Q: The target is the FAD assembly factor SdhE from Pseudomonadota: MTNQALIKQIQYKFRRGLRETDILFEKFQANHFNSLTENELEELNQILEKTDQDMLALYIEKQCKNPTELEKKIMNYL

The starting antibody Fv, numbered sequentially along each chain, is: VH: QVQLQESGAEVMKPGASVKISCKATGYTITDNYMEWVKQRPGHGLEWIGEIKPYNGRTYYNEKFKGKATFTADTSSNTAYMQLSSLTSEDSAVYYCARVYNGRLYWGQGTTLTVSS VL: DIELTQSPATLSVTPGDSVSLSCRASQSVEGLLHWYQQKSHESPRLLIKYAKQLLSGIPSRFSGSGSGTDFTLSINSVETEDFGMYFCQQVDGLPFTFGGGTKLEIK

Computed backbone of the complex, before any changes:
């Protein structure tokens, strides 16, 4: 099933190296992950290909301009 | 210029313990967590487990529980793996690996030889 | 634990040959399989992630295929720098596990 394979890939990608992003996605996973739509899962899988440095700048240092609804959910758990 | 510098080769007797070091330069170890991997000829690569140095949490492959212990010293920017009760089966190359961007970045490896 | 069986254990070829290396998982790992190259006296190098995604800087003669339980690493026209060990790794479930490896050597 495409959805199950996508979920498993995302779960592996949540294993970040950087402390800040690892903690961010631990909190995000606990609160939002199980309710994401297929489109949101596809977007999340692409987001998780970013470097931890890019994510730090975008989501933790708040440099993301015009965030999507998913990106807003991610930033709420800072 | 991130580097993981592992301690030098060790020759140990059965029953002893050894502590392999992994010194990080170019980044602060509390910014990333670290994995350890064993490699023996004919047995391939084995994932031993991981440590998150920023909070000290560890996870061990069940096969290595009681054999391997991970620690980290943030003041020296160095991670450690202790192997206890050494046997000839512990003779291997041991890698530390930095987890960064969902990938592993490897140290050069530490060769351990356990012989009587 | 998820067991990965690589075959053959050794593959002896002449430069210019095309080869396929097999990795079989004891249960479905979906597409969560990576391929590593390890040359003599070096640490492993990631070639392919998620069964099929070639990493930047890896020559296009390398490719990966498969899903579920059966996976293949292909090298089209082997070059002399390609000789060494190749490992698969599953990242579907903890503990992560590796195959026993395939040695690619000159005939």
């Amino acid at each position: 099933m495409t959805n199950q394979a996508l979920i498993k890939q995302i779960q592996y990608k949540f294993r970040r190296g950087l402390r800040e992003t690892d903690i961010l996605f631990e909190k995000f996973q606990a609160n939002h992950f199980n309710s994401l739509t297929e489109n949101e899962l596809e977007e999340l899988n692409q987001i998780l290909e970013k470097t931890d440095q890019d994510m730090l700048a975008l989501y933790i240092e708040k440099q993301c301009k015009n965030p999507t609804e998913l990106e807003k959910k991610i930033m709420n758990y800072l | 210029q991130v580097q993981l510098q592992e301690s030098g080769a060790e020759v140990m007797k059965p029953g002893a313990s050894v502590k392999i070091s992994c010194k990080a330069t170019g980044y602060t170890i509390t910014d990333n967590y670290m994995e350890w991997v064993k490699q023996r000829p004919g047995h391939g690569l084995e994932w031993i487990g991981e440590i998150k140095p920023y909070n000290g949490r560890t996870y061990y492959n069940e096969k290595f529980k009681g054999k391997a212990t991970f620690t980290a010293d943030t003041s020296s920017n160095t991670a450690y793996m202790q192997l206890s009760s050494l046997t000839s089966e512990d003779s291997a190359v041991y890698y530390c690996a930095r987890v960064y961007n969902g990938r592993l970045y490897w140290g050069q490896g530490t060769t351990l030889t356990v012989s009587s | 634990d998820i067991e990965l069986t690589q075959s053959p254990a050794t593959l002896s070829v002449t430069p210019g040959d095309s080869v396929s290396l097999s990795c079989r998982a004891s249960q479905s790992v979906e597409g969560l399989l990576h391929w590593y190259q390890q040359k003599s006296h070096e640490s492993p190098r990631l070639l392919i992630k998620y069964a099929k995604q070639l990493l930047s800087g890896i020559p296009s003669r390398f490719s990966g295929s498969g899903s579920g339980t059966d996976f293949t690493l292909s090298i089209n026209s082997v070059e002399t720098e390609d000789f060494g060990m190749y490992f698969c790794q599953q990242v579907d479930g903890l503990p992560f596990t590796f195959g026993g490896g395939t040695k690619l050597e000159i005939k």

All structures and binding effects here are predicted from computer models, not measured.

Can a variant with VH V99W, VL Y50Q and VL D92Y out-bind the starting template?

A: No, it is predicted to fall far short. In the template, VH Val99 rests on target Gly17, VL Tyr50 lies against target Gln9, Tyr12 and Lys13, and VL Asp92 forms a salt bridge with target Lys8. The variant has no reliable placement, so added bulk, a lost ring and a lost charge all remain possible causes.

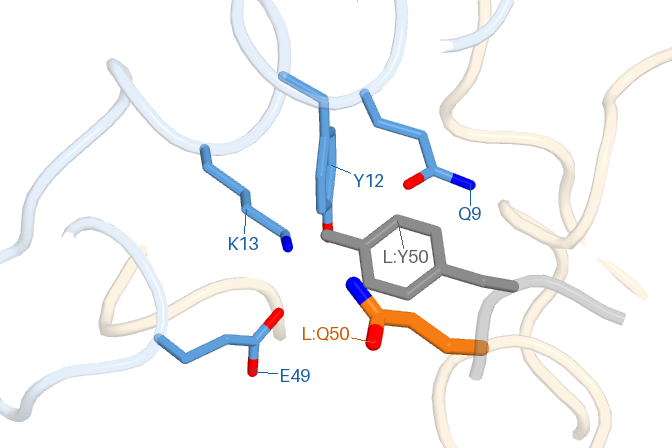
VL Y50Q near target Gln9, Tyr12, Lys13 and Glu49, with the old side chain gray, the new one orange and target residues blue. The close-ups each come from a single predicted structure, whose polar contacts are dashed; only those that persist from model to model count as bonds in the text.

Q: Do VL V91A and F96G make a weaker binder?

A: Yes, a weaker one in the predictions. VL Ala91 still touches target Tyr12, as valine does, but VL Gly96 loses the phenylalanine's contacts with target Tyr12 and Arg15. Smaller side chains probably leave this patch poorly covered.

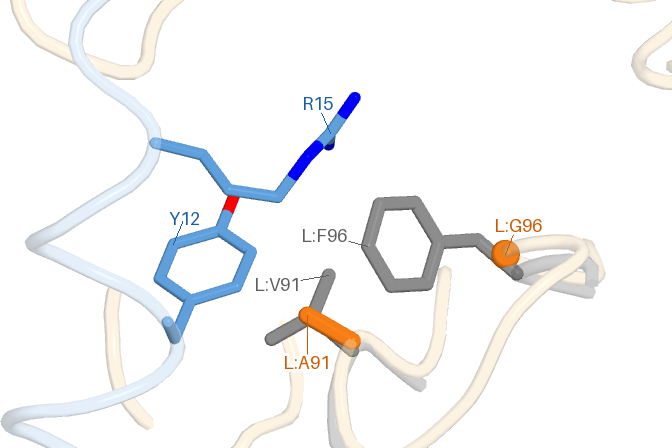
VL V91A and F96G with target Tyr12 and Arg15.

Q: Would VL K49R with Y50R compromise the hold on the target?

A: Yes, the predictions suggest severely, and no dependable binding position emerges. The template's VL Lys49, a framework residue, pairs with target Glu49. Arginine keeps that charge, but at VL 50 it replaces a ring with a positive group beside target Lys13, which may be repulsive.

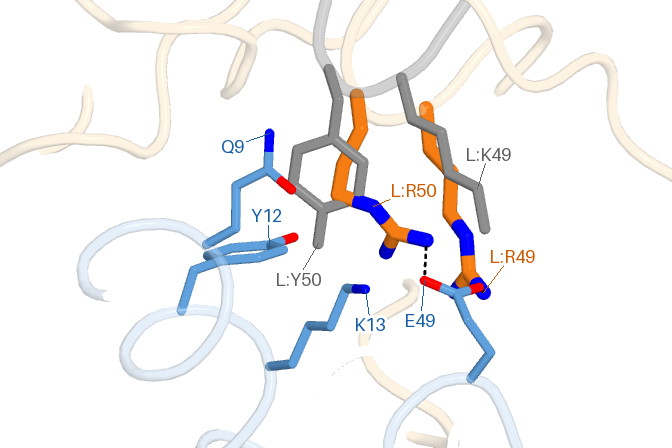
VL Y50R and K49R near target Gln9, Tyr12, Lys13 and Glu49.

Q: If a variant with VH Y54K, VH N101S and VL K49N were built, would it beat the template?

A: Probably not; it is predicted to trail badly. In the template, VH Tyr54 contacts target Arg19 and Ile23 and hydrogen-bonds to Asp22, while VH Asn101 touches target Thr51 and bonds with Asp52. The mutations alter both sites and remove the VL Lys49 charge. The resulting complex is too uncertain to apportion blame.

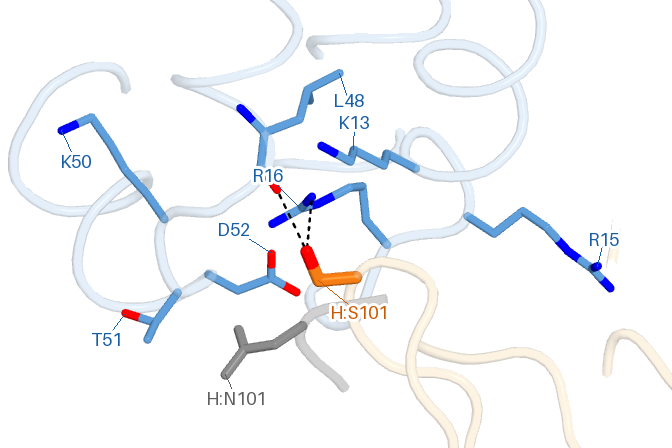
VH N101S near target Lys13, Arg15, Arg16, Thr51 and Asp52.

Q: With VH V99R and VL Y50H, is binding increased, decreased or unchanged?

A: Decreased, by prediction. VH Arg99 reaches beyond target Gly17 and hydrogen-bonds to Tyr12, but brings its positive charge close to target Arg15. VL His50 loses the tyrosine's contact with target Lys13, and VH Lys52 and Tyr54 lose their bonds to target Asp22. Repulsion and these losses plausibly outweigh the gains.

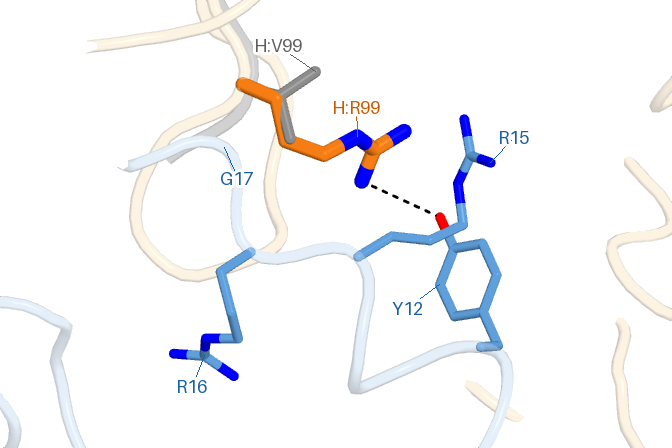
VH V99R with target Tyr12, Arg15, Arg16 and Gly17.

Q: Where does VH N101H belong: stronger binder, weaker binder or no change?

A: Predicted weaker binder. This CDR-H3 residue gives up asparagine's contact with target Thr51 and hydrogen bonds with Asp52, settling against target Glu49 instead. VH Asn32, Tyr33 and Val99 also lose interactions with target Gly17, suggesting that histidine disturbs the wider fit in this template.

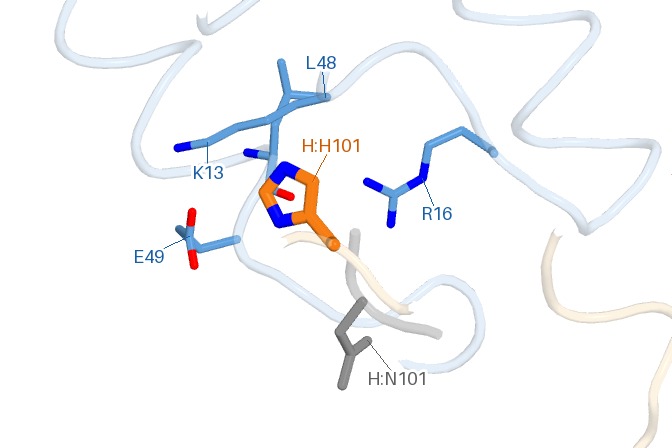
VH N101H near target Lys13, Arg16, Leu48 and Glu49, with the old binder overlaid on the new pose.

Q: Can VL Y50F out-bind the template?

A: Yes, it is predicted to, and it becomes the template. Phenylalanine keeps the contacts with target Gln9, Tyr12 and Lys13. The tyrosine hydroxyl has no modelled bonding partner on the target, so removing it may spare the cost of burying a polar group. VL Gln53 gains a hydrogen bond to target Gln9, and VH Asn101 a backbone bond with target Arg16, although VH Lys52 loses its salt bridge to target Asp22.

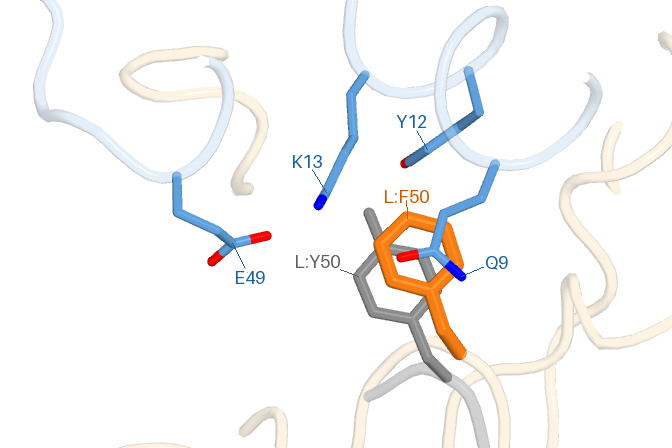
VL Y50F with target Gln9, Tyr12, Lys13 and Glu49.

Q: Is the binder weaker with VL F50Y and F96L?

A: Yes, much weaker in the model. VL Tyr50 touches the same residues as phenylalanine but restores the less favored hydroxyl. VL Leu96 leaves target Tyr12 and only grazes Arg15, while VH CDR-H3 loses backbone bonds with target Arg16. Both mutations may contribute.

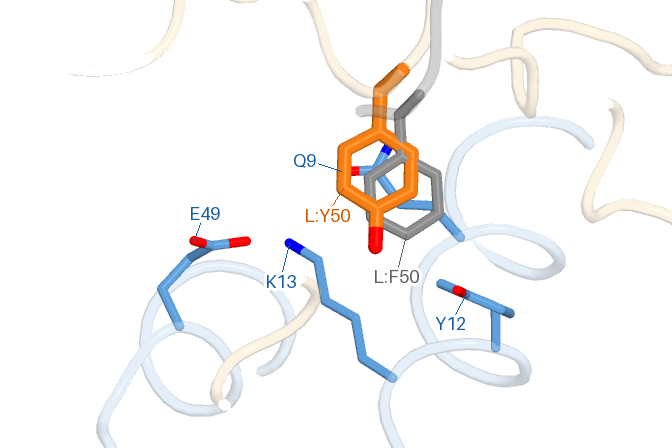
VL F50Y with target Gln9, Tyr12, Lys13 and Glu49.

Q: Would VL E30D, L32Y and V91K loosen the hold?

A: Yes, the expected loss is large. In the template, VL Glu30 and Leu32 sit against target Lys8, and VL Val91 against target Tyr12. The variant cannot be placed with confidence. A larger ring or a buried lysine might fit this helix poorly, but that is conjecture.

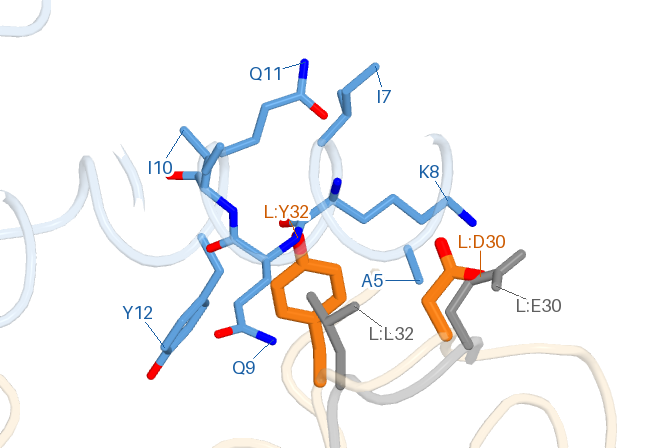
VL L32Y and E30D near target Ala5, Lys8, Gln9 and Tyr12, with the variant overlaid on the earlier design's pose.

Q: Would a variant carrying VH N32S, N101H and G102L beat the template?

A: Most likely yes, the predictions say, and all three are carried forward. VH Leu102 trades glycine's backbone bond with target Arg16 for contact with target Lys13 and Glu49. VH His101 keeps target Thr51 and bonds to the Glu49 backbone instead of Arg16 and Asp52. VH Ser32 meets target Gly17 and Leu18 more lightly than asparagine. VH Lys52 regains target Asp22, though VH Glu35 loses target Arg15. Since N101H alone fares worse earlier, its value probably depends on context.

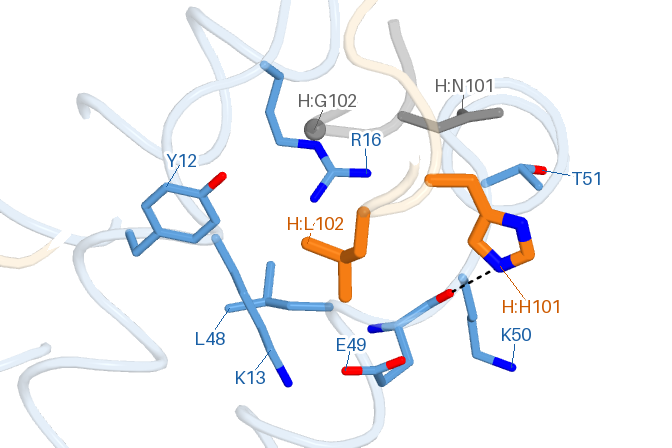
VH N101H and G102L near target Lys13, Arg16, Glu49 and Thr51.

Q: Do VH S32N and VL F50Y increase binding, decrease it or leave it unchanged?

A: They sharply decrease predicted binding. VH Asn32 sits more firmly on target Gly17, and VL Tyr50 keeps the ring's contacts. However, VH Tyr100 loses its hydrogen bond to target Gln53, and VH Leu102 leaves target Glu49. This fits a preference for phenylalanine at VL 50, without separating the two reversions.

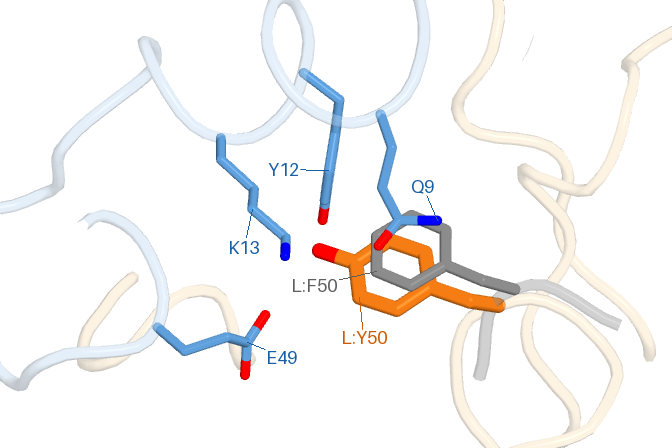
VL F50Y beside target Gln9, Tyr12, Lys13 and Glu49.

Q: Sort VH K52R: stronger, weaker or no change?

A: Essentially no predicted change, so lysine stays. Arginine keeps the salt bridge to target Asp22, adds one to Glu26 and touches Gly17. Either positive side chain seems to suit this acidic patch, and the extra contacts bring no evident gain.

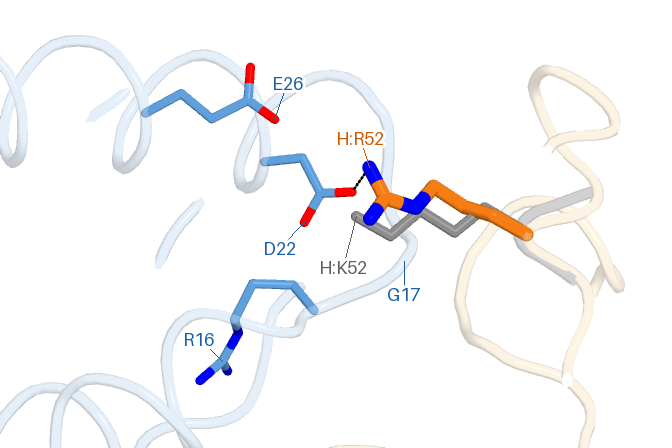
VH K52R with target Arg16, Gly17, Asp22 and Glu26.

Q: Can VH S32H outdo the template?

A: No, it falls short in the predictions. Histidine presses on target Gly17 and Leu18, which serine only brushes, and VH Asp31 gains bonds with target Arg19. But VH Tyr54 loses target Gly17 and Leu18, and VH Tyr100 loses target Thr51. The larger residue may displace more useful contacts.

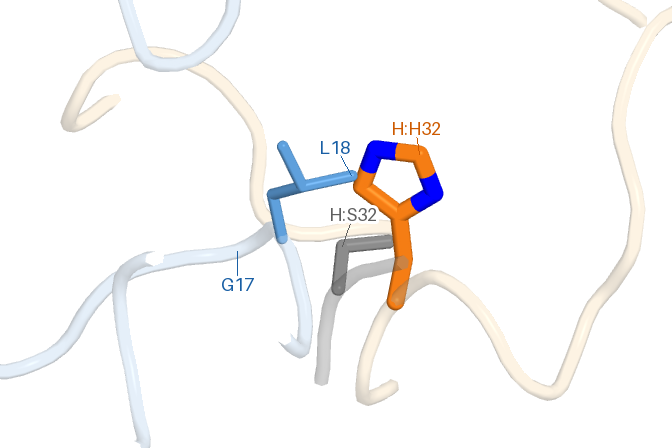
VH S32H with target Gly17 and Leu18, with the old binder overlaid on the new pose.

Q: Do VH Y33W, VH Y54D and VL D92E weaken the binder?

A: Yes, greatly, as modelled. VH Trp33 still lies on target Arg15 but loses tyrosine's hydrogen bond to it and the Gly17 contact. VH Asp54 gains a salt bridge with target Arg19 while giving up Gly17, Leu18 and Asp22. VL Glu92 keeps its pairing with target Lys8, so the VH mutations look the likelier cause.

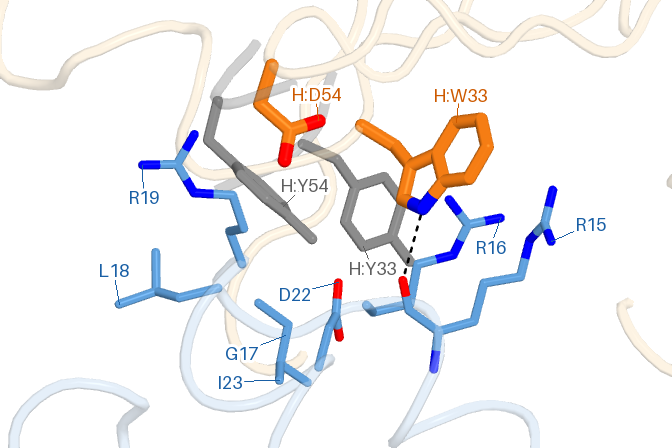
VH Y54D and Y33W near target Arg15, Gly17, Leu18, Arg19 and Asp22.

Q: Would VH V99L with VL E30W compromise the hold?

A: Unlikely; the hold is predicted to tighten, and this variant becomes the template. VL Trp30 meets target Gln4, Ala5 and Lys8, as glutamate does, perhaps covering the helix better with its broad ring. VH Leu99 just reaches target Tyr12 and Arg15, whereas valine has no consistent contact. VH Ser32 gains a backbone bond with target Gly17, and VH Glu35 recovers its salt bridge to target Arg15. The credit belongs to the pair.

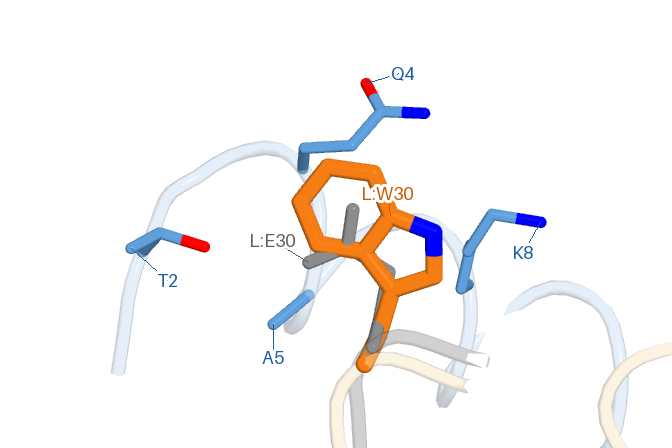
VL E30W with target Thr2, Gln4, Ala5 and Lys8.

Q: Built with VH D31I, Y54V and H101N, would the binder beat the template?

A: Probably not; it is expected to lag far behind. VH Ile31 firms up a faint contact with target Leu18, but VH Val54 only skims target Gly17 and Arg19 and cannot make tyrosine's hydrogen bond to Asp22. VH Asn101 keeps target Thr51 but loses the Glu49 backbone, and VH Tyr100 loses target Thr51 and Gln53. These losses probably dominate.

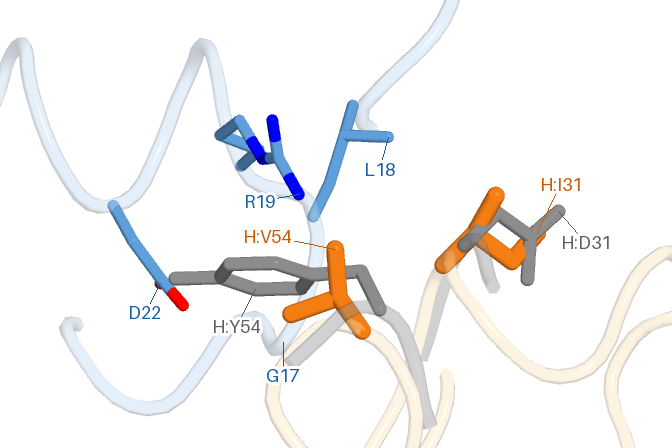
VH Y54V and D31I with target Gly17, Leu18, Arg19 and Asp22.

Q: Classify binding with VH S32K and Y54F: increased, decreased or unchanged?

A: Heavily decreased, by prediction. VH Lys32 swaps serine's backbone bond with target Gly17 for a salt bridge to target Asp52. VH Phe54 still touches target Gly17 and Arg19 but loses Leu18 and the hydrogen bonds to Arg19 and Asp22. Unlike the hydroxyl at VL 50, this one has a partner, so its removal may be costly, though the lysine could also be responsible.

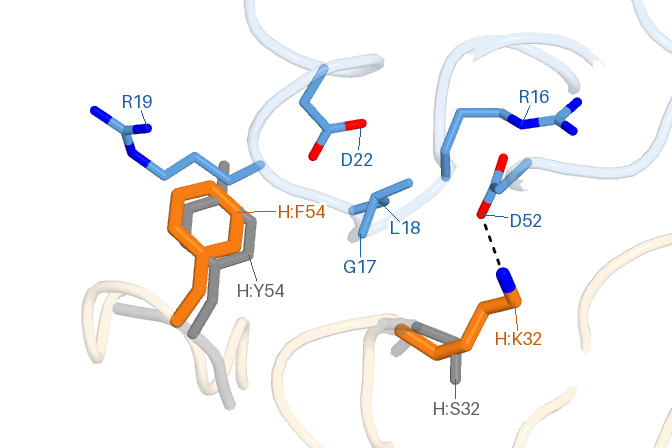
VH Y54F and S32K near target Gly17, Leu18, Arg19, Asp22 and Asp52.

Q: Which design is best overall?

A: The one with VH N32S, V99L, N101H and G102L plus VL E30W and Y50F, predicted to bind far better than the start: VH: QVQLQESGAEVMKPGASVKISCKATGYTITDSYMEWVKQRPGHGLEWIGEIKPYNGRTYYNEKFKGKATFTADTSSNTAYMQLSSLTSEDSAVYYCARLYHLRLYWGQGTTLTVSS VL: DIELTQSPATLSVTPGDSVSLSCRASQSVWGLLHWYQQKSHESPRLLIKFAKQLLSGIPSRFSGSGSGTDFTLSINSVETEDFGMYFCQQVDGLPFTFGGGTKLEIK

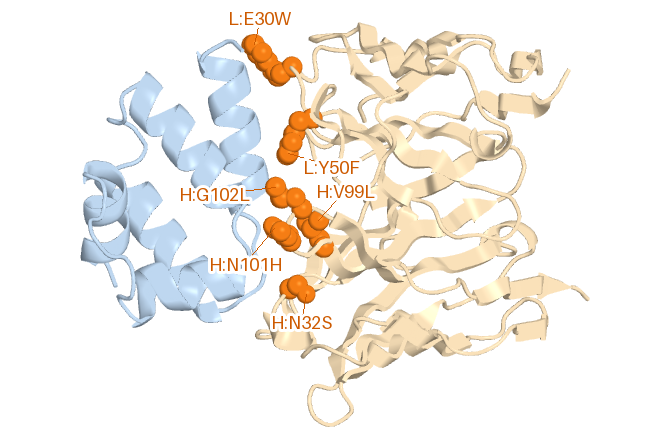
The final complex, with the target pale blue, the binder pale orange and side chains that differ from the start as orange spheres.

Q: What does this target want from a binder?

A: Along the target helix from Gln4 to Lys13, the predictions favor hydrophobic cover from VL Trp30, Leu32, Phe50, Val91 and Phe96, with an acid at VL 92 for target Lys8.

Around the target's Arg15 to Asp22 stretch, they favor VH Glu35 and Glu50 pairing with Arg15, tyrosines at VH 33 and 54, a small serine at VH 32, and lysine or arginine at VH 52 for Asp22. Near target Glu49 to Gln53, they favor VL Lys49 and VH Tyr100, His101 and Leu102, supported by VH Leu99.

They disfavor histidine at VH 101 as a lone change to the starting design, and a hydroxyl on the VL 50 ring. Judging mostly from combined mutations, they also argue against shrinking VL Phe96, replacing VH Tyr54, enlarging VH Ser32, and placing arginine beside target Lys13 or Arg15.